Engineer: A tyrosine sits on a helix of our target, CysO-cysteine peptidase, with two leucines and an aspartate along the same face and loops nearby. We have a nanobody for that site.

The target sequence is MLTITQALHDQIVAHARQDHPDEACGVVAGPVGSGRPERFIPMLNAARSPTFYEFDSGDLLKLYREMDDRDEEPVVIYHSHTATEAYPSRTDISYANEPGAHYVLVSTADTDDAGPFQFRSFRIVDGEVTEEEVKIVEAYG

The starting nanobody is QVQLQESGGGLVQAGGSLRLSCAVSGISLPIYRFYWYRQAPGKQRELVAIILFGDRTLYADSAKGRFTISRDNTKNTVYLQMDNLKPEDTAVYYCNARRGGDQYWGQGTQVTVSS

Co-folded model of the target and the binder:
Amino acid sequence: MLTITQALHDQIVAHARQDHPDEACGVVAGPVGSGRPERFIPMLNAARSPTFYEFDSGDLLKLYREMDDRDEEPVVIYHSHTATEAYPSRTDISYANEPGAHYVLVSTADTDDAGPFQFRSFRIVDGEVTEEEVKIVEAYG
Amino acid sequence: QVQLQESGGGLVQAGGSLRLSCAVSGISLPIYRFYWYRQAPGKQRELVAIILFGDRTLYADSAKGRFTISRDNTKNTVYLQMDNLKPEDTAVYYCNARRGGDQYWGQGTQVTVSS
Repeated sequence: MLTITQALHDQIVAHARQDHPDEACGVVAGPVGSGRPERFIPMLNAARSPTFYEFDSGDLLKLYREMDDRDEEPVVIYHSHTATEAYPSRTDISYANEPGAHYVLVSTADTDDAGPFQFRSFRIVDGEVTEEEVKIVEAYG
Repeated sequence: QVQLQESGGGLVQAGGSLRLSCAVSGISLPIYRFYWYRQAPGKQRELVAIILFGDRTLYADSAKGRFTISRDNTKNTVYLQMDNLKPEDTAVYYCNARRGGDQYWGQGTQVTVSS
């Protein structure tokens, strides 16, 4: 189960909408071992693509350096799909380098007011994908 | 106990190559991120390269294109291949392993690049 604040959920969604029709991506860092996403870190999609995302290696190195300096780890790794449902592709699974993280997908393909916005969370461990519940809270207890 | 032991340092002429090894015991390689740092005399320790879970590699600008981090899980060893070495690469090189709150350091190996 992923527990995430409404504020962080809304920041991820806003980034996905802003970058549409390109895929958005980023990280939400939290204290090591906490499982609590706390610090929103939107990142440039180096692929600049509506069908693929990629973190720039230099940006990713800076991210790990900064997180290590703060005693943080990636709690959420997110990206958006712009034409398909919020489910990880084969390529997304092969890019999953953090088995301890929650992989969050947002779909901007269905944005009408009548349909729910897709915001889904997955664990990706050794190439196996497991969907998990998302619980949205106002603040952490 | 957890031990990281670097080796393969030494004296080399500019333009030459060295391969550093970090022999690992007491932890399982595939579930840790591994880092190479270096520290020149009078300088702050700097990050050179990272190998993530799933073997994605990241490089500082000073190392990109010349250095290659890798690991061999069957030998419990992490490597840094250093090519086209320059005098400014002279430093003590340290291997570091991290997973969540766990962090382990090696004792370092000296690399000296002569012009």

How do they meet?

Analyst: Structures and outcomes here are computed, so every binding verdict is a prediction from a modeled interface. Numbering is sequential along each chain, not an antibody scheme. The nanobody's CDR2 lies against the target's Leu60, Leu61, Tyr64 and the loop around Asn97. Its Arg33, Tyr35 and Arg98 meet the target's Asp68. Each mutant is compared with the template, the best design so far.

Engineer: What happens with L29A and G101L?

Analyst: The predicted effect is positive, and this becomes the template. In CDR3, Gly101 only grazes the target's Val32, whereas leucine rests against it, plausibly burying more nonpolar surface. Position 29 in CDR1 has no lasting contact either way, though its share cannot be separated. The binder's Arg56 loses a hydrogen bond to the target's Ser57.

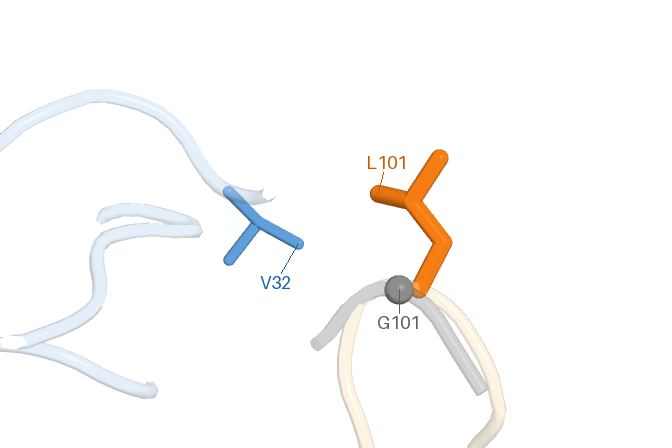
G101L beside the target's Val32, with the old side chain gray, the new one orange and target residues blue. Throughout, dashed lines are the polar contacts of just the one model drawn; some don't hold up in repeat predictions, and the text doesn't count them.

Engineer: And R33M with L58Q?

Analyst: That mutant ranks far lower, with no reliable docking. In the template, CDR1's Arg33 leans on the target's Tyr64 and pairs with its Glu98, while CDR2's Leu58 covers Ser57, Leu60, Leu61 and Tyr64 on the target helix. Losing the charge or putting an amide on that greasy patch could each be costly.

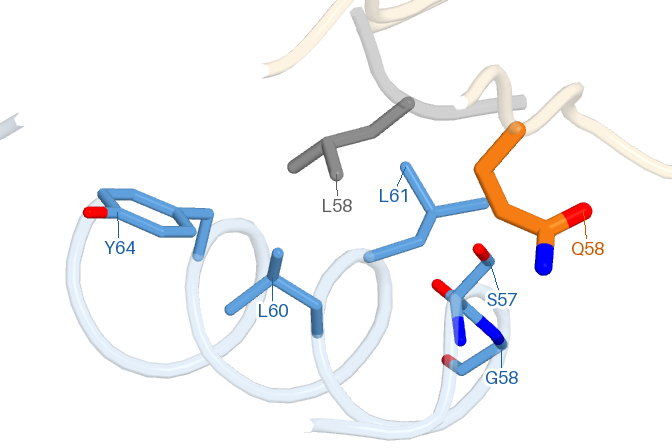
L58Q with the target's Ser57, Leu60, Leu61 and Tyr64.

Engineer: How about L52S and G54R, both in CDR2?

Analyst: Predicted binding is greatly reduced, and the placement becomes uncertain. Serine is probably too small and polar to cover the target's Tyr64 as Leu52 does. Arginine may also crowd the spot where Gly54 brushes the target's Asn97.

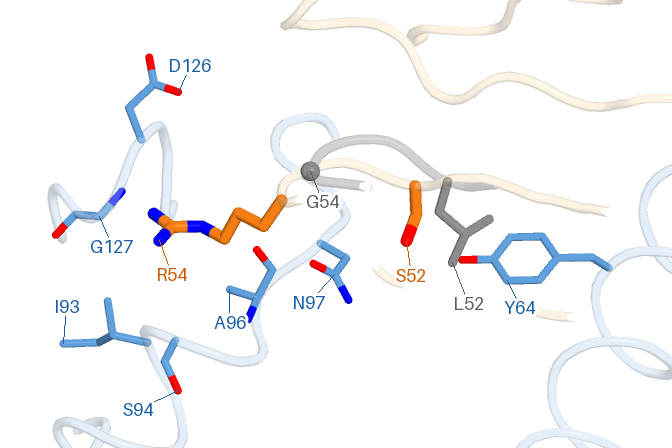
L52S and G54R near the target's Tyr64 and Asn97.

Engineer: What do R33L and R98T do?

Analyst: The mutant is far inferior by the score, without a trustworthy pose. Neutral side chains cannot keep the salt bridges from Arg33 to the target's Glu98 and from CDR3's Arg98 to its Asp68. This acidic edge seems to favor some positive charge.

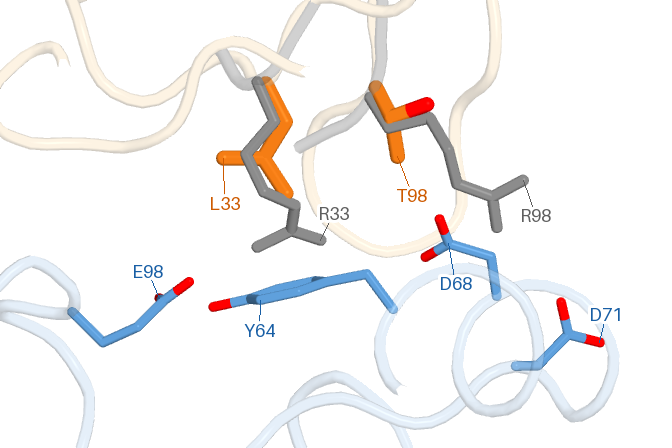
R33L and R98T laid onto the earlier pose, with the target's Tyr64, Asp68 and Glu98.

Engineer: Take Y35W with I50D.

Analyst: It is predicted to bind much worse, and no dependable complex emerges. Tryptophan lacks the hydroxyl Tyr35 offers the target's Asp68. In CDR2, Ile50 touches the target's Leu61 and Tyr64, where burying a carboxylate would likely be expensive.

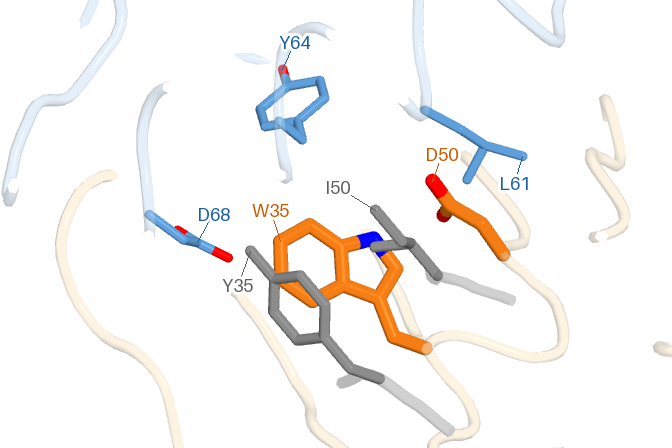
Y35W and I50D with the target's Leu61, Tyr64 and Asp68.

Engineer: What about F53P and Q103D?

Analyst: The predicted effect is negative. Phe53 in CDR2 lies on the target's Glu98 and Pro99 and makes a backbone hydrogen bond with its Asn97. Proline touches Asn97 and Pro99 but loses that bond, perhaps because it has no amide hydrogen and restricts the loop. The binder's position 103 stays out of steady contact.

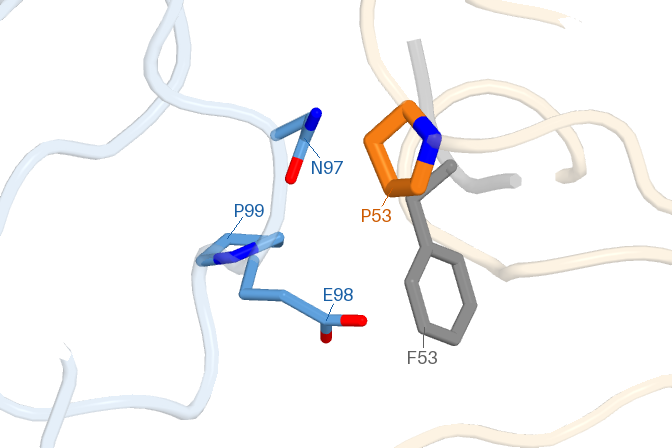
F53P against the target's Asn97, Glu98 and Pro99.

Engineer: And L52W together with F53L?

Analyst: They rank far lower, leaving the binding mode unresolved. Tryptophan may be too bulky where Leu52 meets the target's Tyr64, and leucine lacks the flat ring Phe53 lays on the target's Pro99. Staying hydrophobic is evidently not enough.

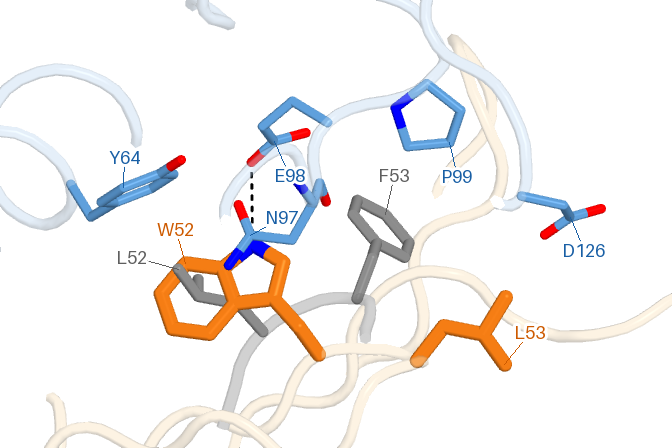
L52W and F53L with the target's Tyr64, Asn97 and Pro99.

Engineer: How do R33K and F53R fare?

Analyst: Predicted binding is sharply reduced. The nanobody shifts, and neither new residue holds on to the target, so the old grip on its Tyr64 and Asn97 loop is lost at these positions. CDR3 also loses packing on the target's Asp68 and Val32. Keeping a positive charge at 33 does not rescue this pair.

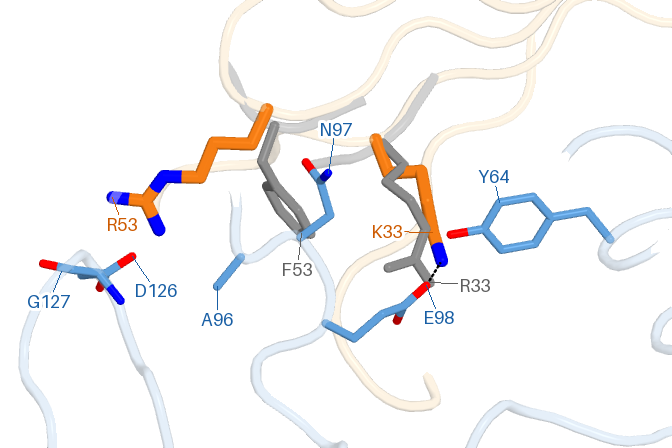
R33K and F53R near the target's Tyr64, Asn97 and Glu98, with the old binder laid onto the new pose.

Engineer: Consider R56A with G100Y.

Analyst: This is much inferior by the score. CDR2's Arg56 hydrogen-bonds to the backbone of the target's Phe55 and lies along its Asn97, while alanine scarcely reaches Asn97. The binder's Phe53 loses its backbone bond too. In CDR3, Gly100 skims the target's Val32. The new tyrosine meets the target's own Gly100, apparently without compensating.

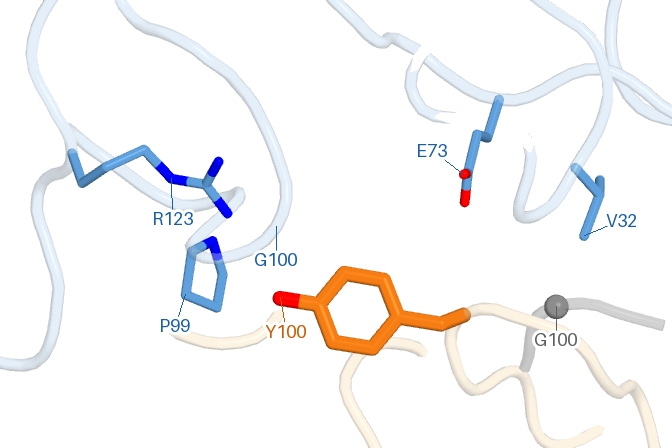
G100Y among the target's Val32, Pro99 and Gly100.

Engineer: What follows from G54D and L101F?

Analyst: A strongly negative predicted effect. Phenylalanine keeps leucine's contact with the target's Val32, and Asp54 presses more closely than glycine on its Asn97. But the binder's Phe53 and Arg56 lose their bonds to the target's Asn97 and Phe55, with Arg56 turning to the backbone of its Tyr95. A side chain at 54 may disturb CDR2.

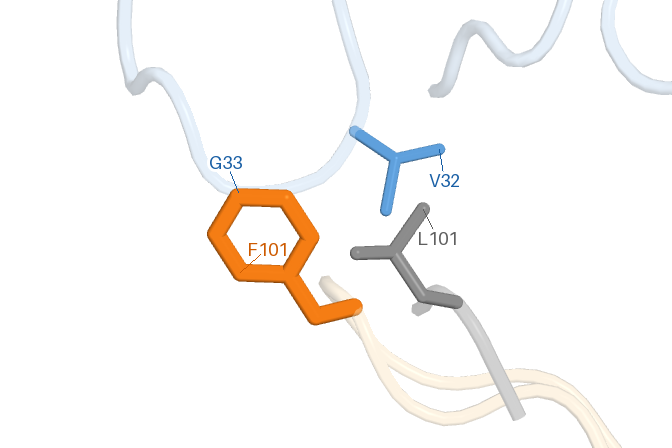
L101F beside the target's Val32 and Gly33.

Engineer: And Y35S with L52I?

Analyst: Predicted binding is essentially unchanged, so the template stays. Ser35 gives up the bond to the target's Asp68, and Ile52 only brushes its Leu60, Tyr64 and Asn97. The pose moves, bringing the binder's Pro30 onto the target's Asp126 and its Tyr32 onto the target's Asn97 and Pro99. Those gains may offset the losses, which include Phe53's backbone bond.

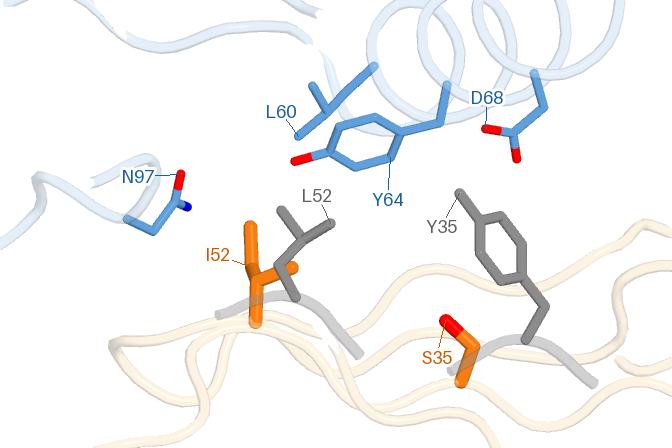
Y35S and L52I with the target's Leu60, Tyr64, Asp68 and Asn97.

Engineer: What about R98K and L101P in CDR3?

Analyst: The mutant ranks higher and becomes the template. Lysine preserves the salt bridge to the target's Asp68. Proline extends the contact from the target's Val32 to its Gly33 and may stiffen the loop. The binder's Arg56 also regains its bond to the target's Ser57. Neither replacement can be credited alone.

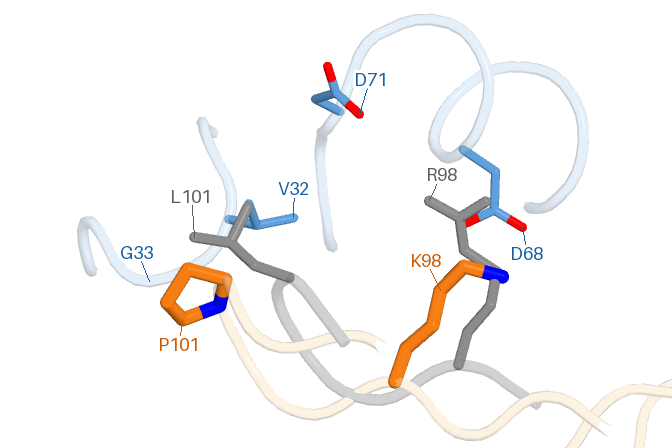
R98K and L101P with the target's Val32, Gly33 and Asp68.

Engineer: Try Y32W and R33S in CDR1.

Analyst: That is predicted to bind far worse. Tyr32 rests on the target's Pro99, but tryptophan finds no stable partner. Ser33 just skims the target's Asn97, giving up arginine's hold on Tyr64 and Glu98. The binder's Tyr35 also leaves the target's Asp68, suggesting a wider rearrangement.

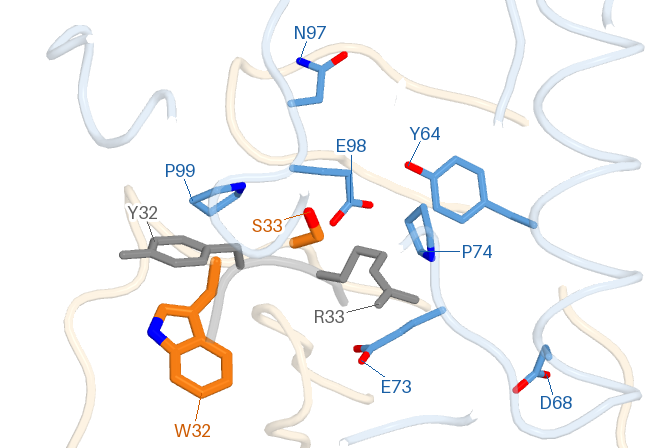
Y32W and R33S near the target's Tyr64, Glu98 and Pro99.

Engineer: How does F53S with R56I compare?

Analyst: It ranks much lower. Both new residues touch the target's Asn97, but Ser53 loses the backbone bond there and the reach to Pro99 and Asp126. Isoleucine's side chain cannot replace arginine's hydrogen bonds to the target's Phe55 and Ser57.

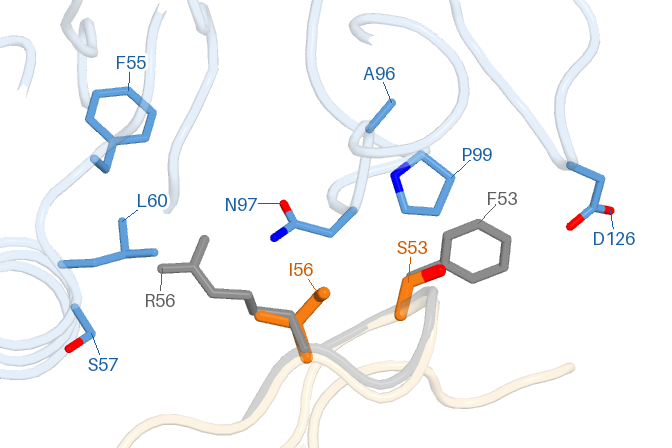
F53S and R56I with the target's Phe55, Ser57, Asn97 and Pro99.

Engineer: And F34M with Y35D?

Analyst: Predicted binding is improved, making this the template. Position 34 in CDR1 has no steady target contact before or after. Asp35 trades a hydrogen bond to the target's Asp68 for a nearby like charge. The binder's Arg33 lets go of the target's Glu98, and its Leu47 and Ile50 leave the target's Leu61. These contacts do not explain the gain.

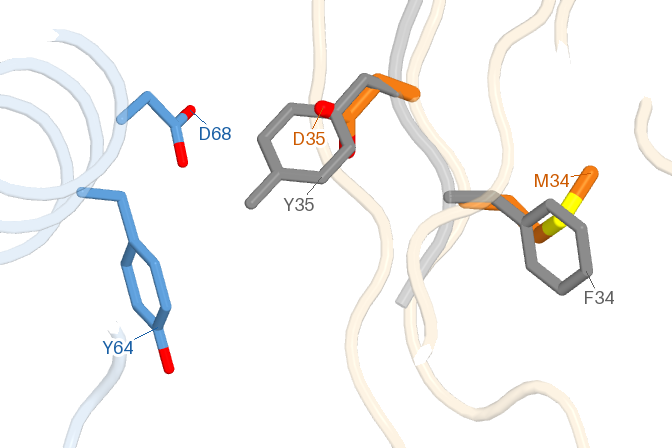
F34M and Y35D with the target's Tyr64 and Asp68.

Engineer: What of R56K and L58F?

Analyst: The predicted effect is strongly negative. Lys56 still touches the target's Asn97 but loses the bonds to its Phe55 and Ser57, suggesting that arginine's branched tip matters beyond its charge. Phe58 keeps the target's Leu60, Leu61 and Tyr64 but misses Ser57, and may share the blame.

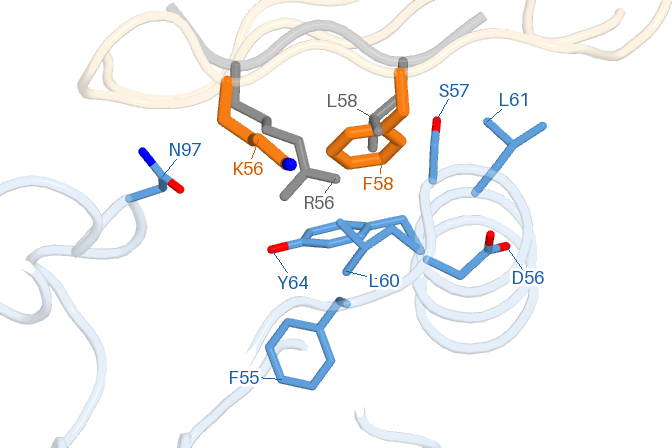
R56K and L58F with the target's Phe55, Ser57, Leu60, Leu61, Tyr64 and Asn97.

Engineer: And I50L with L58M?

Analyst: The mutant is inferior by the score. Leu50 touches the target's Tyr64 as isoleucine does, and Met58 keeps leucine's helix contacts except the target's Ser57. The difference is subtle, so side-chain shape may be responsible.

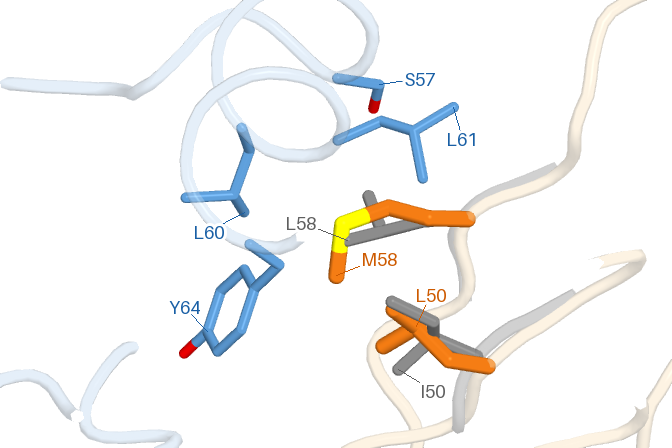
I50L and L58M against the target's Ser57, Leu60, Leu61 and Tyr64.

Engineer: Which design comes out best?

Analyst: The one carrying L29A, F34M, Y35D, R98K and G101P. It ranks far higher than the start, and its predicted interface is confident.

Its sequence is QVQLQESGGGLVQAGGSLRLSCAVSGISAPIYRMDWYRQAPGKQRELVAIILFGDRTLYADSAKGRFTISRDNTKNTVYLQMDNLKPEDTAVYYCNAKRGPDQYWGQGTQVTVSS

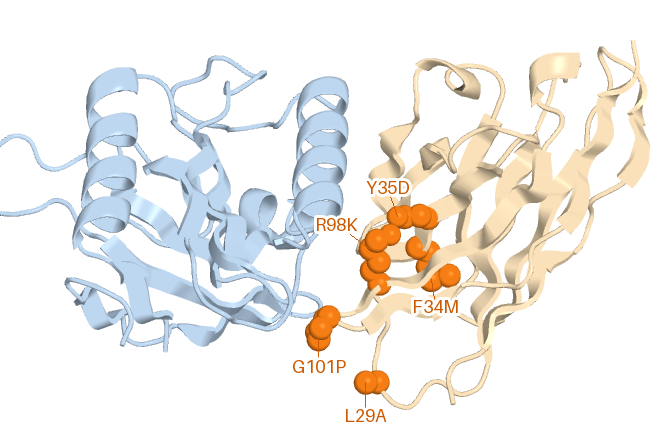
The final complex, with the target pale blue, the binder pale orange and side chains that differ from the start as orange spheres.

Engineer: So what does this target want from a binder?

Analyst: The predictions favor keeping CDR2 intact, although paired replacements blur individual contributions. The binder's Ile50, Leu52 and Leu58 supply medium-sized aliphatic cover for the target helix around Tyr64. Its Phe53 lays a ring on the target's Pro99 and bonds through the backbone to Asn97, while its Arg56 bonds to the target's Phe55 and Ser57.

Around that core, they favor arginine at 33, which finally pairs with the target's Asp68, tyrosine at 32 against the target's Pro99, and proline at 101 against its Val32. Position 35 need not hydrogen-bond to the target, and Lys98 is not among the final contacts. They disfavor polar or bulky residues over the helix's hydrophobic face, a side chain in place of Gly54, and giving up Arg33, Phe53 or Arg56.